# Interface edits in a minibinder against a PadR-family transcriptional regulator

The target was a PadR-family transcriptional regulator from Micrococcales.

Target sequence: MTDADPLWPTPWVRGAMGTALLAVLAEEPLHGYAIAERLAERGLGRPKGGSLYPLLNSLEQQGAIAASWSQGDSGPGRRTYRLTDVGRERLSRERDDWHRLVAALDPASPTAQIQEDAR

Starting binder, the first parent: MTAEEIVIDMVDRFVDAYKDTGDEKLMFIAADEFVHKNISPISQELADLGWERYDELLDELKQ

This is the structural model for those sequences.
Amino acid sequence: MTDADPLWPTPWVRGAMGTALLAVLAEEPLHGYAIAERLAERGLGRPKGGSLYPLLNSLEQQGAIAASWSQGDSGPGRRTYRLTDVGRERLSRERDDWHRLVAALDPASPTAQIQEDAR
Amino acid sequence: MTAEEIVIDMVDRFVDAYKDTGDEKLMFIAADEFVHKNISPISQELADLGWERYDELLDELKQ
């Protein structure tokens, strides 16, 4: 199990990556390599820098995450990302939306019947 | 040289210096610091270009 291959089709991973980034950072602040490792551990594969960093920068510009330099010990500085209150609220809404999407794809499922809203 | 050509050259030289280490984790972490320190202050578009070039070069190394 040393392979970082995703468990899901590429279009699904691309569609979920923004939510996944928020979810990983909800656990603790992380630098870029650690974020990539956590995504791989979740079965989403290890994103390349050209995929990862534009998304992180976009989330930062939108106020969902914030970055700071972790000068830390004596080693090189690292940019550490953390989830903001805006980001926590966004993550909660996106998780709800993902459940609604599943319900749209499989309305007969027990989850879809529980999640069906009073509209 | 355009700014884009300069960034590509910077990333090419960076990867060339690190490829013999064989340590992809170390190279990624070093690249993150390199791009943020040397390219991102110029513009985010150039930083994104730098990462795209980095990915291309790593793909070539892995065959």
């Amino acid at each position: 199990m040393t392979d970082a291959d995703p468990l899901w089709p590429t279009p699904w991973v691309r569609g979920a990556m923004g939510t996944a980034l928020l979810a990983v950072l909800a656990e603790e602040p992380l630098h870029g390599y650690a974020i990539a490792e956590r995504l791989a551990e979740r079965g989403l594969g290890r994103p390349k820098g050209g995929s990862l960093y534009p998304l992180l920068n976009s989330l930062e510009q939108q106020g969902a995450i914030a970055a700071s330099w972790s000068q830390g010990d004596s080693g090189p500085g690292r940019r550490t990302y953390r989830l903001t209150d805006v980001g926590r609220e966004r993550l909660s809404r996106e998780r709800d939306d993902w459940h609604r999407l599943v319900a749209a794809l499989d309305p007969a499922s027990p989850t879809a019947q529980i999640q069906e809203d009073a509209r | 040289m355009t700014a884009e050509e300069i960034v590509i050259d910077m990333v090419d030289r960076f990867v060339d210096a690190y490829k013999d280490t064989g340590d992809e984790k170390l190279m990624f972490i070093a690249a993150d610091e390199f791009v943020h320190k040397n390219i991102s202050p110029i513009s985010q578009e150039l930083a994104d270009l730098g990462w795209e070039r980095y990915d291309e070069l790593l793909d070539e190394l892995k065959q």

All structures and changes in binding came from a computational model, and none was measured.

## p.Phe28Asn/p.Gln44Ser

The binder's Phe28, in helix 2, lay against target Tyr33, Gly49 and Tyr53, while Gln44, in helix 3, touched target Asn57. With asparagine and serine in their places, the mutant was predicted to bind about as well as the parent, which was retained.

Asn28 still touched target Tyr33 and hydrogen-bonded to Tyr53, which lost its bond to binder Asp32. Ser44 only grazed Asn57. The new bond may have helped offset the missing ring.

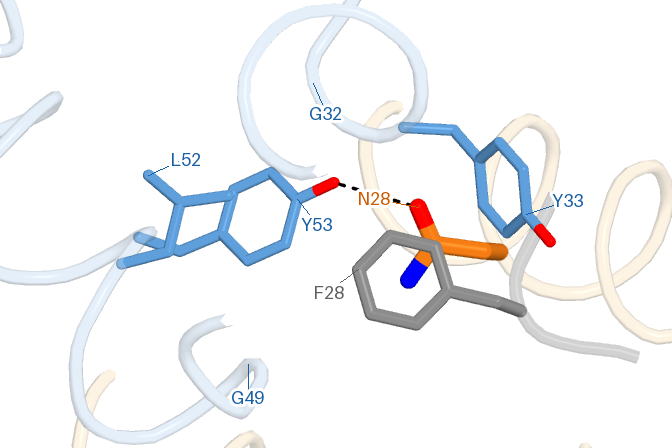
The p.Phe28Asn site, with the old side chain gray, the new one orange, and target residues including Tyr33, Gly49 and Tyr53 blue. The close-ups each come from a single predicted structure, whose polar contacts are dashed; the text goes by what most predictions agree on, which may be fewer bonds.

## p.Ile29Gln/p.Trp51Gln

Glutamine replaced both Ile29, which contacted target Tyr33 and Arg78 from helix 2, and Trp51, which covered target Gly49 and Tyr53 from helix 3. This mutant was far inferior by the score and could not be placed confidently on the target. Loss of nonpolar surface from both helices was a plausible cause, although neither edit was tested alone.

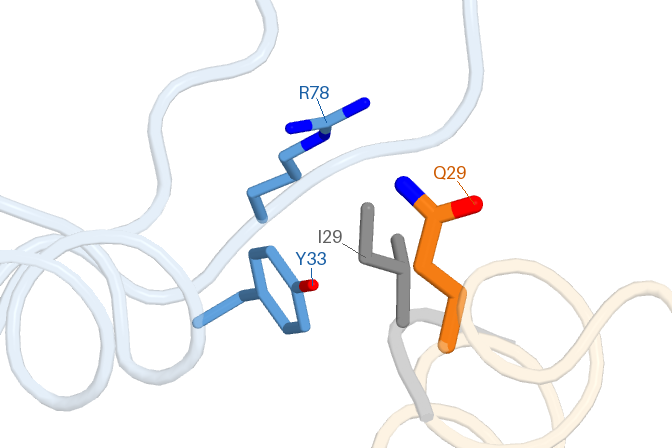
The p.Ile29Gln edit overlaid on the parent's pose, with target Tyr33 and Arg78.

## p.Phe28Ala

A single edit to alanine removed the Phe28 ring that met target Tyr33, Gly49 and Tyr53. The mutant was predicted to bind worse. Of these partners Ala28 kept only Tyr33, and binder Asp32 lost its hydrogen bond to target Tyr53. Unlike asparagine, alanine could offer no substitute bond, which may explain the difference.

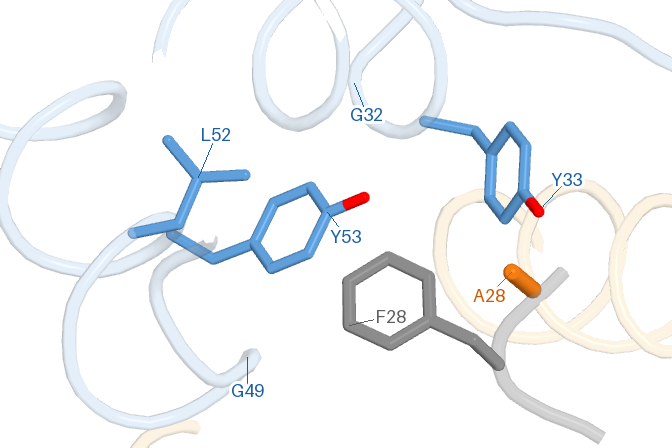
The p.Phe28Ala site with target Tyr33, Gly49 and Tyr53.

## p.Phe28Leu/p.Asp55Gln

Phe28, beside the two target tyrosines, became leucine, and Asp55 became glutamine. From helix 3, Asp55 had touched target Lys48 and hydrogen-bonded to the backbone of Gly49 and Gly50. Predicted binding was far worse, and no reliable pose emerged. A short carboxylate suits backbone amides next to a lysine, so a longer, neutral residue may have disrupted that fit, but the leucine could also have contributed.

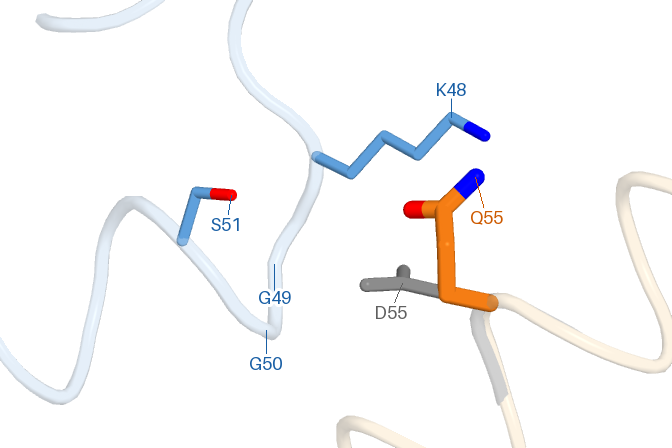
The p.Asp55Gln edit overlaid on the parent's pose, with target Lys48, Gly49 and Gly50.

## p.Lys25Glu/p.Asp32Asn

These helix 2 edits reversed the charge of Lys25, which rested on target Tyr33, and neutralized Asp32, which touched and hydrogen-bonded to target Tyr53. By the score, the mutant was far inferior to the parent. Its placement was too uncertain to assign contacts. Asparagine may have been a poorer acceptor for the tyrosine hydroxyl, though its effect could not be separated from the charge reversal.

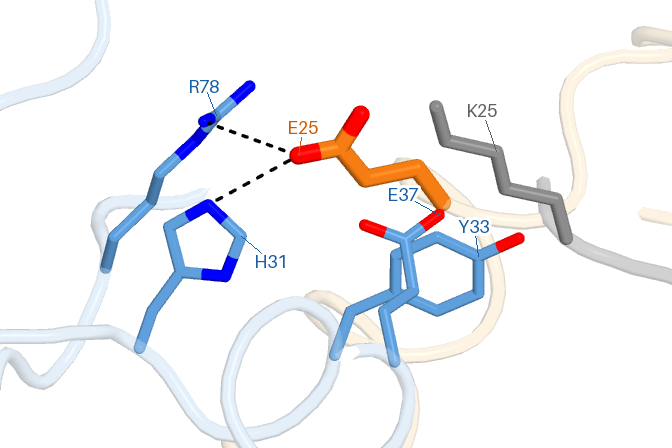
The p.Lys25Glu site with target His31, Tyr33, Glu37 and Arg78.

## p.Asp32Val/p.Asp48Ile

Branched, nonpolar residues replaced Asp32, the partner of target Tyr53, and Asp48, which skimmed target Pro54 and Asn57 from helix 3. The mutant was predicted to bind far worse and had no dependable pose. Valine's side chain cannot hydrogen-bond, and β-branched residues tend to suit helices only modestly, so either property may have mattered.

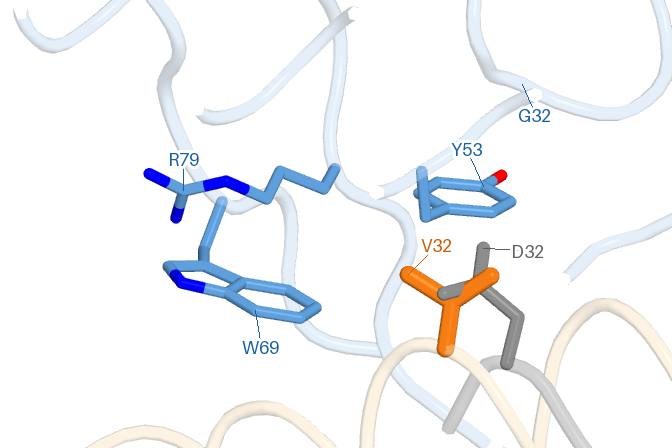
The p.Asp32Val site with target Tyr53, Trp69 and Arg79.

## p.Asp32Leu/p.Gln44Asn

Asp32, bonded to target Tyr53, became leucine, and Gln44, against target Asn57, was shortened to asparagine. The pair was far inferior by the score, with the binding geometry unresolved. Because leucine favors helices and an earlier mutant had tolerated a shorter residue 44, loss of the carboxylate was the likelier cause.

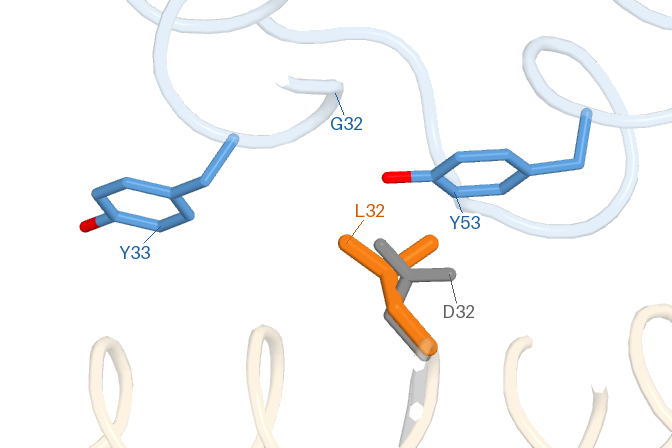
The p.Asp32Leu site with target Gly32, Tyr33 and Tyr53.

## p.Lys25Tyr/p.Asp32Leu

Tyrosine replaced Lys25 next to target Tyr33, and leucine replaced Asp32 next to target Tyr53. Binding was predicted to be far worse, without a trustworthy pose. Every mutant lacking the acid at binder position 32 had fared this way, suggesting a need for it, although each carried a second edit. The starting design remained the parent.

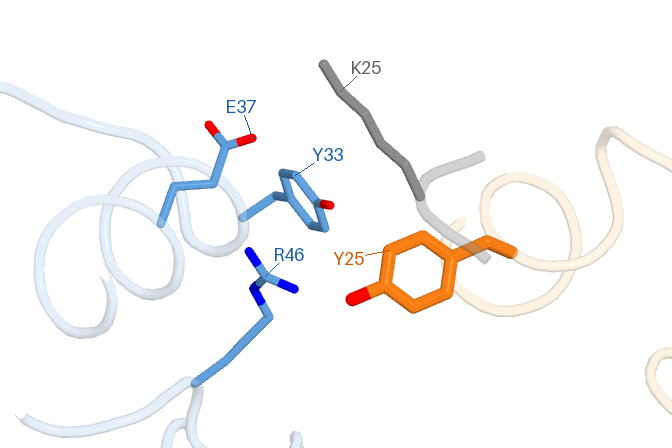
The p.Lys25Tyr edit overlaid on the parent's pose, with target Tyr33, Glu37 and Arg46.

## p.His36Phe/p.Ser40Arg

In helix 2, His36 lay against target Trp69 and Arg79, whereas Ser40 had no consistent partner. With phenylalanine and arginine at these sites, the mutant was predicted to bind better and became the parent.

Phe36 kept both of histidine's partners, and Arg40 formed a salt bridge with target Glu60, despite approaching the like-charged Arg79. Binder Leu26 and Ala30 also gained contact with target Pro76. A more hydrophobic ring beside the tryptophan, the added charge pair, or both could account for the gain.

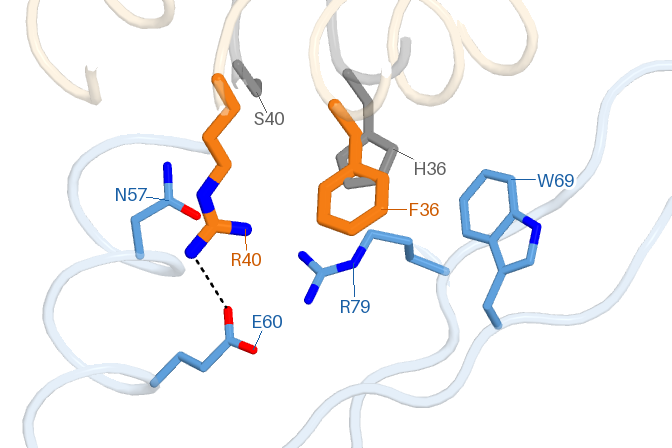
The p.His36Phe/p.Ser40Arg sites with target Asn57, Glu60, Trp69 and Arg79.

## p.Leu26Ile/p.Asp55Arg

Leu26, touching target Pro76 from helix 2, became isoleucine, and Asp55, which engaged target Lys48, Gly49 and Gly50, became arginine. The mutant proved far inferior by the score and could not be positioned with confidence. Arginine probably sacrificed the backbone hydrogen bonds while bringing positive charge toward the lysine, though a cost from isoleucine was not excluded.

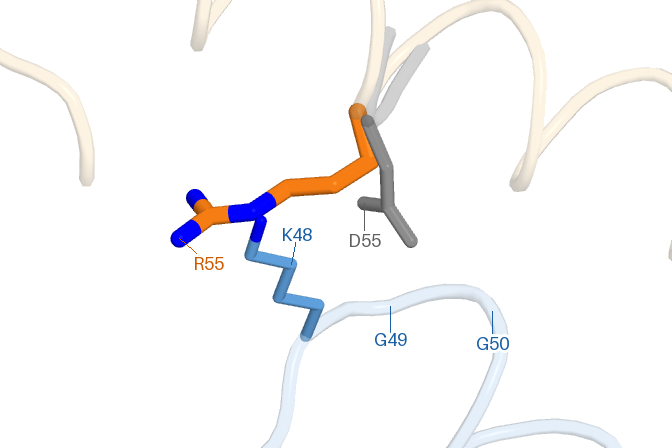
The p.Asp55Arg edit overlaid on the parent's pose, with target Lys48, Gly49 and Gly50.

## p.Asp32Glu

This edit added one methylene to Asp32, the hydrogen-bond partner of target Tyr53. The mutant was superior by the score and was carried forward as the parent.

Glu32 kept both the bond and the contact with Tyr53, so its partners alone did not explain the gain. The longer side chain may have presented the same carboxylate at a more favorable distance or angle.

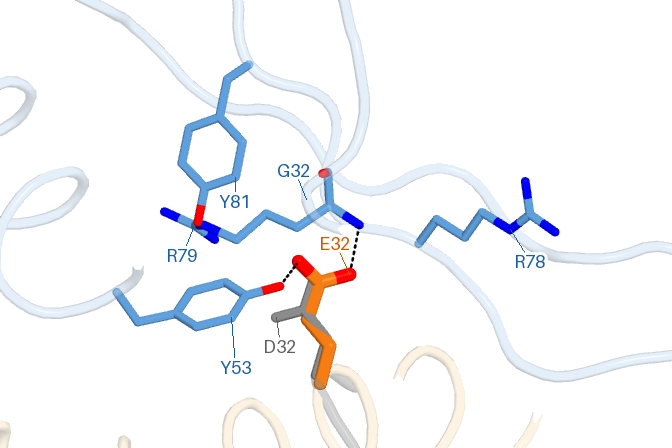
The p.Asp32Glu site with target Tyr53, Arg78, Arg79 and Tyr81.

## p.Lys25Glu/p.Phe28Ser

Glutamate replaced Lys25, which touched target Tyr33, and serine replaced Phe28, which touched target Tyr33 and Tyr53. Predicted binding was essentially unchanged, and the parent was kept.

Both new residues contacted Tyr33, but Ser28 did not reach Tyr53. Binder Glu32 gained a hydrogen bond to target Tyr81, and binder Ile29 exchanged target Tyr33 for His31. These adjustments may have compensated for the lost ring.

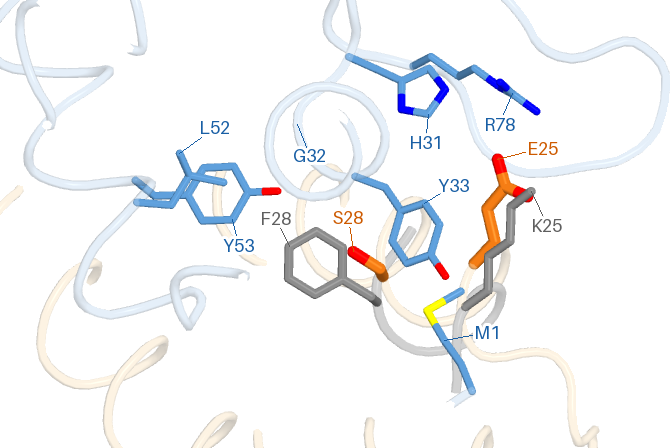
The p.Lys25Glu/p.Phe28Ser sites with target His31, Tyr33, Tyr53 and Arg78.

## p.Lys25Glu

Lys25, against target Tyr33, was next changed to glutamate alone. This mutant was predicted to bind far worse, and its pose was uncertain. Repulsion from nearby target Glu37 could not be the whole explanation, because the same glutamate had been tolerated alongside Ser28. Its effect apparently depended on binder residue 28, for reasons the contacts did not reveal.

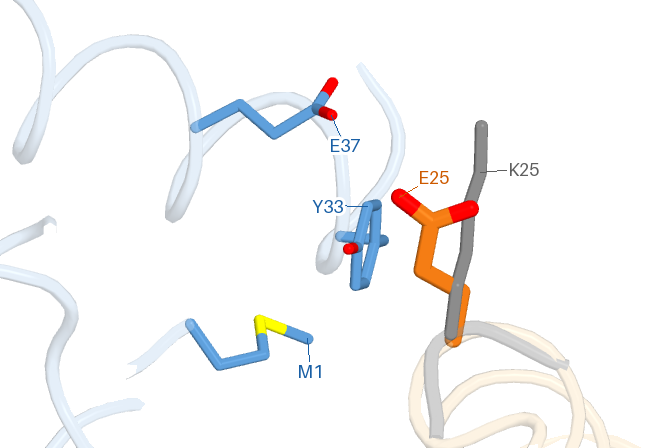
The p.Lys25Glu edit overlaid on the parent's pose, with target Met1, Tyr33 and Glu37.

## p.Glu33Met/p.Phe36Met

Two helix 2 residues became methionine. Glu33 had contacted target Trp69 and Pro76 and hydrogen-bonded to the Gly77 backbone, while Phe36 had rested on target Trp69 and Arg79. The score placed this mutant as inferior to the parent.

Met33 only brushed Pro76, whereas Met36 kept both partners and added target Tyr53. Binder Leu26 and Ile29 also lost contact with Pro76. A looser hold on that target loop was a likely cause, perhaps compounded by losing the ring at binder position 36.

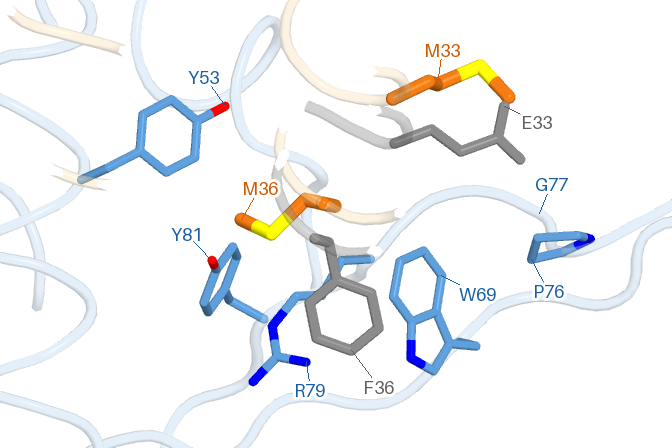
The p.Glu33Met/p.Phe36Met sites with target Tyr53, Trp69, Pro76, Gly77 and Arg79.

## p.Phe28Met

Methionine replaced the Phe28 ring adjoining target Tyr33 and Tyr53. The mutant was predicted to bind far worse. Met28 nevertheless touched both tyrosines, and binder Glu32 gained a hydrogen bond to target Tyr81, so the contacts left the decline unexplained. Hydrophobicity alone seemed insufficient at this position.

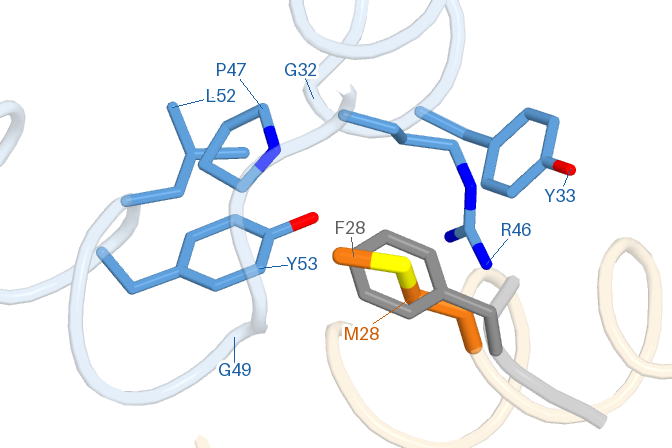
The p.Phe28Met site with target Tyr33, Gly49, Leu52 and Tyr53.

## p.Asp48Asn/p.Glu52Val

Asparagine and valine replaced two helix 3 acids: Asp48, which lay against target Pro54, and Glu52, which had no stable target contact. Superior by the score, this mutant became the parent.

Asn48 stayed against Pro54, and Val52 made marginal contact with target Gly50. Binder Glu32 gained contact with target Arg79, while binder Lys37 left target Trp69. Removing charge near an uncharged proline and glycine may have made it easier to exclude water, but the separate contributions were unknown.

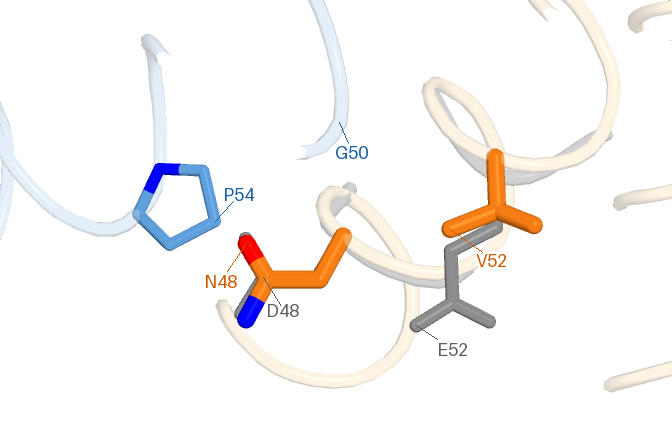
The p.Asp48Asn/p.Glu52Val sites with target Gly50 and Pro54.

## p.Asp32Glu/p.His36Phe/p.Ser40Arg/p.Asp48Asn/p.Glu52Val

The best design overall combined these retained edits. It was predicted to bind far better than the starting binder, and its interface was modelled with confidence.

Final binder: MTAEEIVIDMVDRFVDAYKDTGDEKLMFIAAEEFVFKNIRPISQELANLGWVRYDELLDELKQ

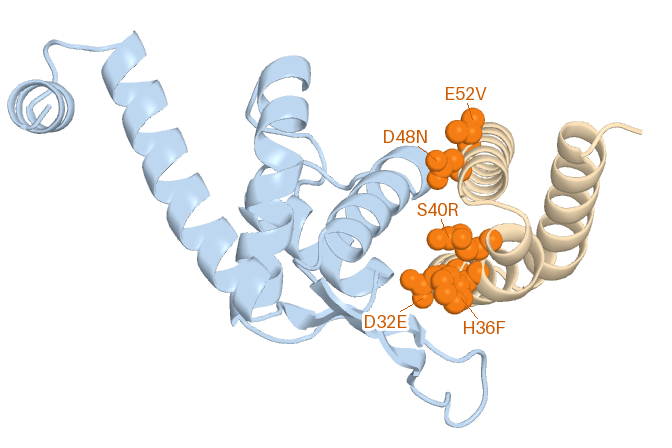
The whole final complex, with the target pale blue, the binder pale orange and the side chains that differ from the start as orange spheres.

## What the predictions favored

On binder helix 2, the predictions favored an acid at position 32, preferably glutamate, the only improvement traced to a single edit. In the final model it hydrogen-bonded to target Tyr53 and the backbone of Arg79. Nonpolar Leu26, Ile29 and Ala30 gathered around target Pro76, and Glu33 bonded to the backbone of the same loop. Aromatic Phe36, against target Trp69 and Arg79, was favored together with Arg40, whose final partner was target Asn57, through a hydrogen bond, rather than Glu60.

On helix 3, the favored design kept bulky Trp51 against target Gly49 and Tyr53, Asp55 bonded to the backbone of target Gly49 and Gly50, and the never-edited Asp59 in a salt bridge with target Lys48. Neutral Asn48 and Val52 were jointly preferred over acids.

The predictions argued against removing the acids at binder positions 32, 33 and 55 or making positions 29 and 51 polar, although that evidence came from paired edits. Lys25 and Phe28 were the safest combination beside target Tyr33. Small polar residues at 28 were tolerated in double mutants, but glutamate at 25 and alanine or methionine at 28 each lowered predicted binding when introduced alone.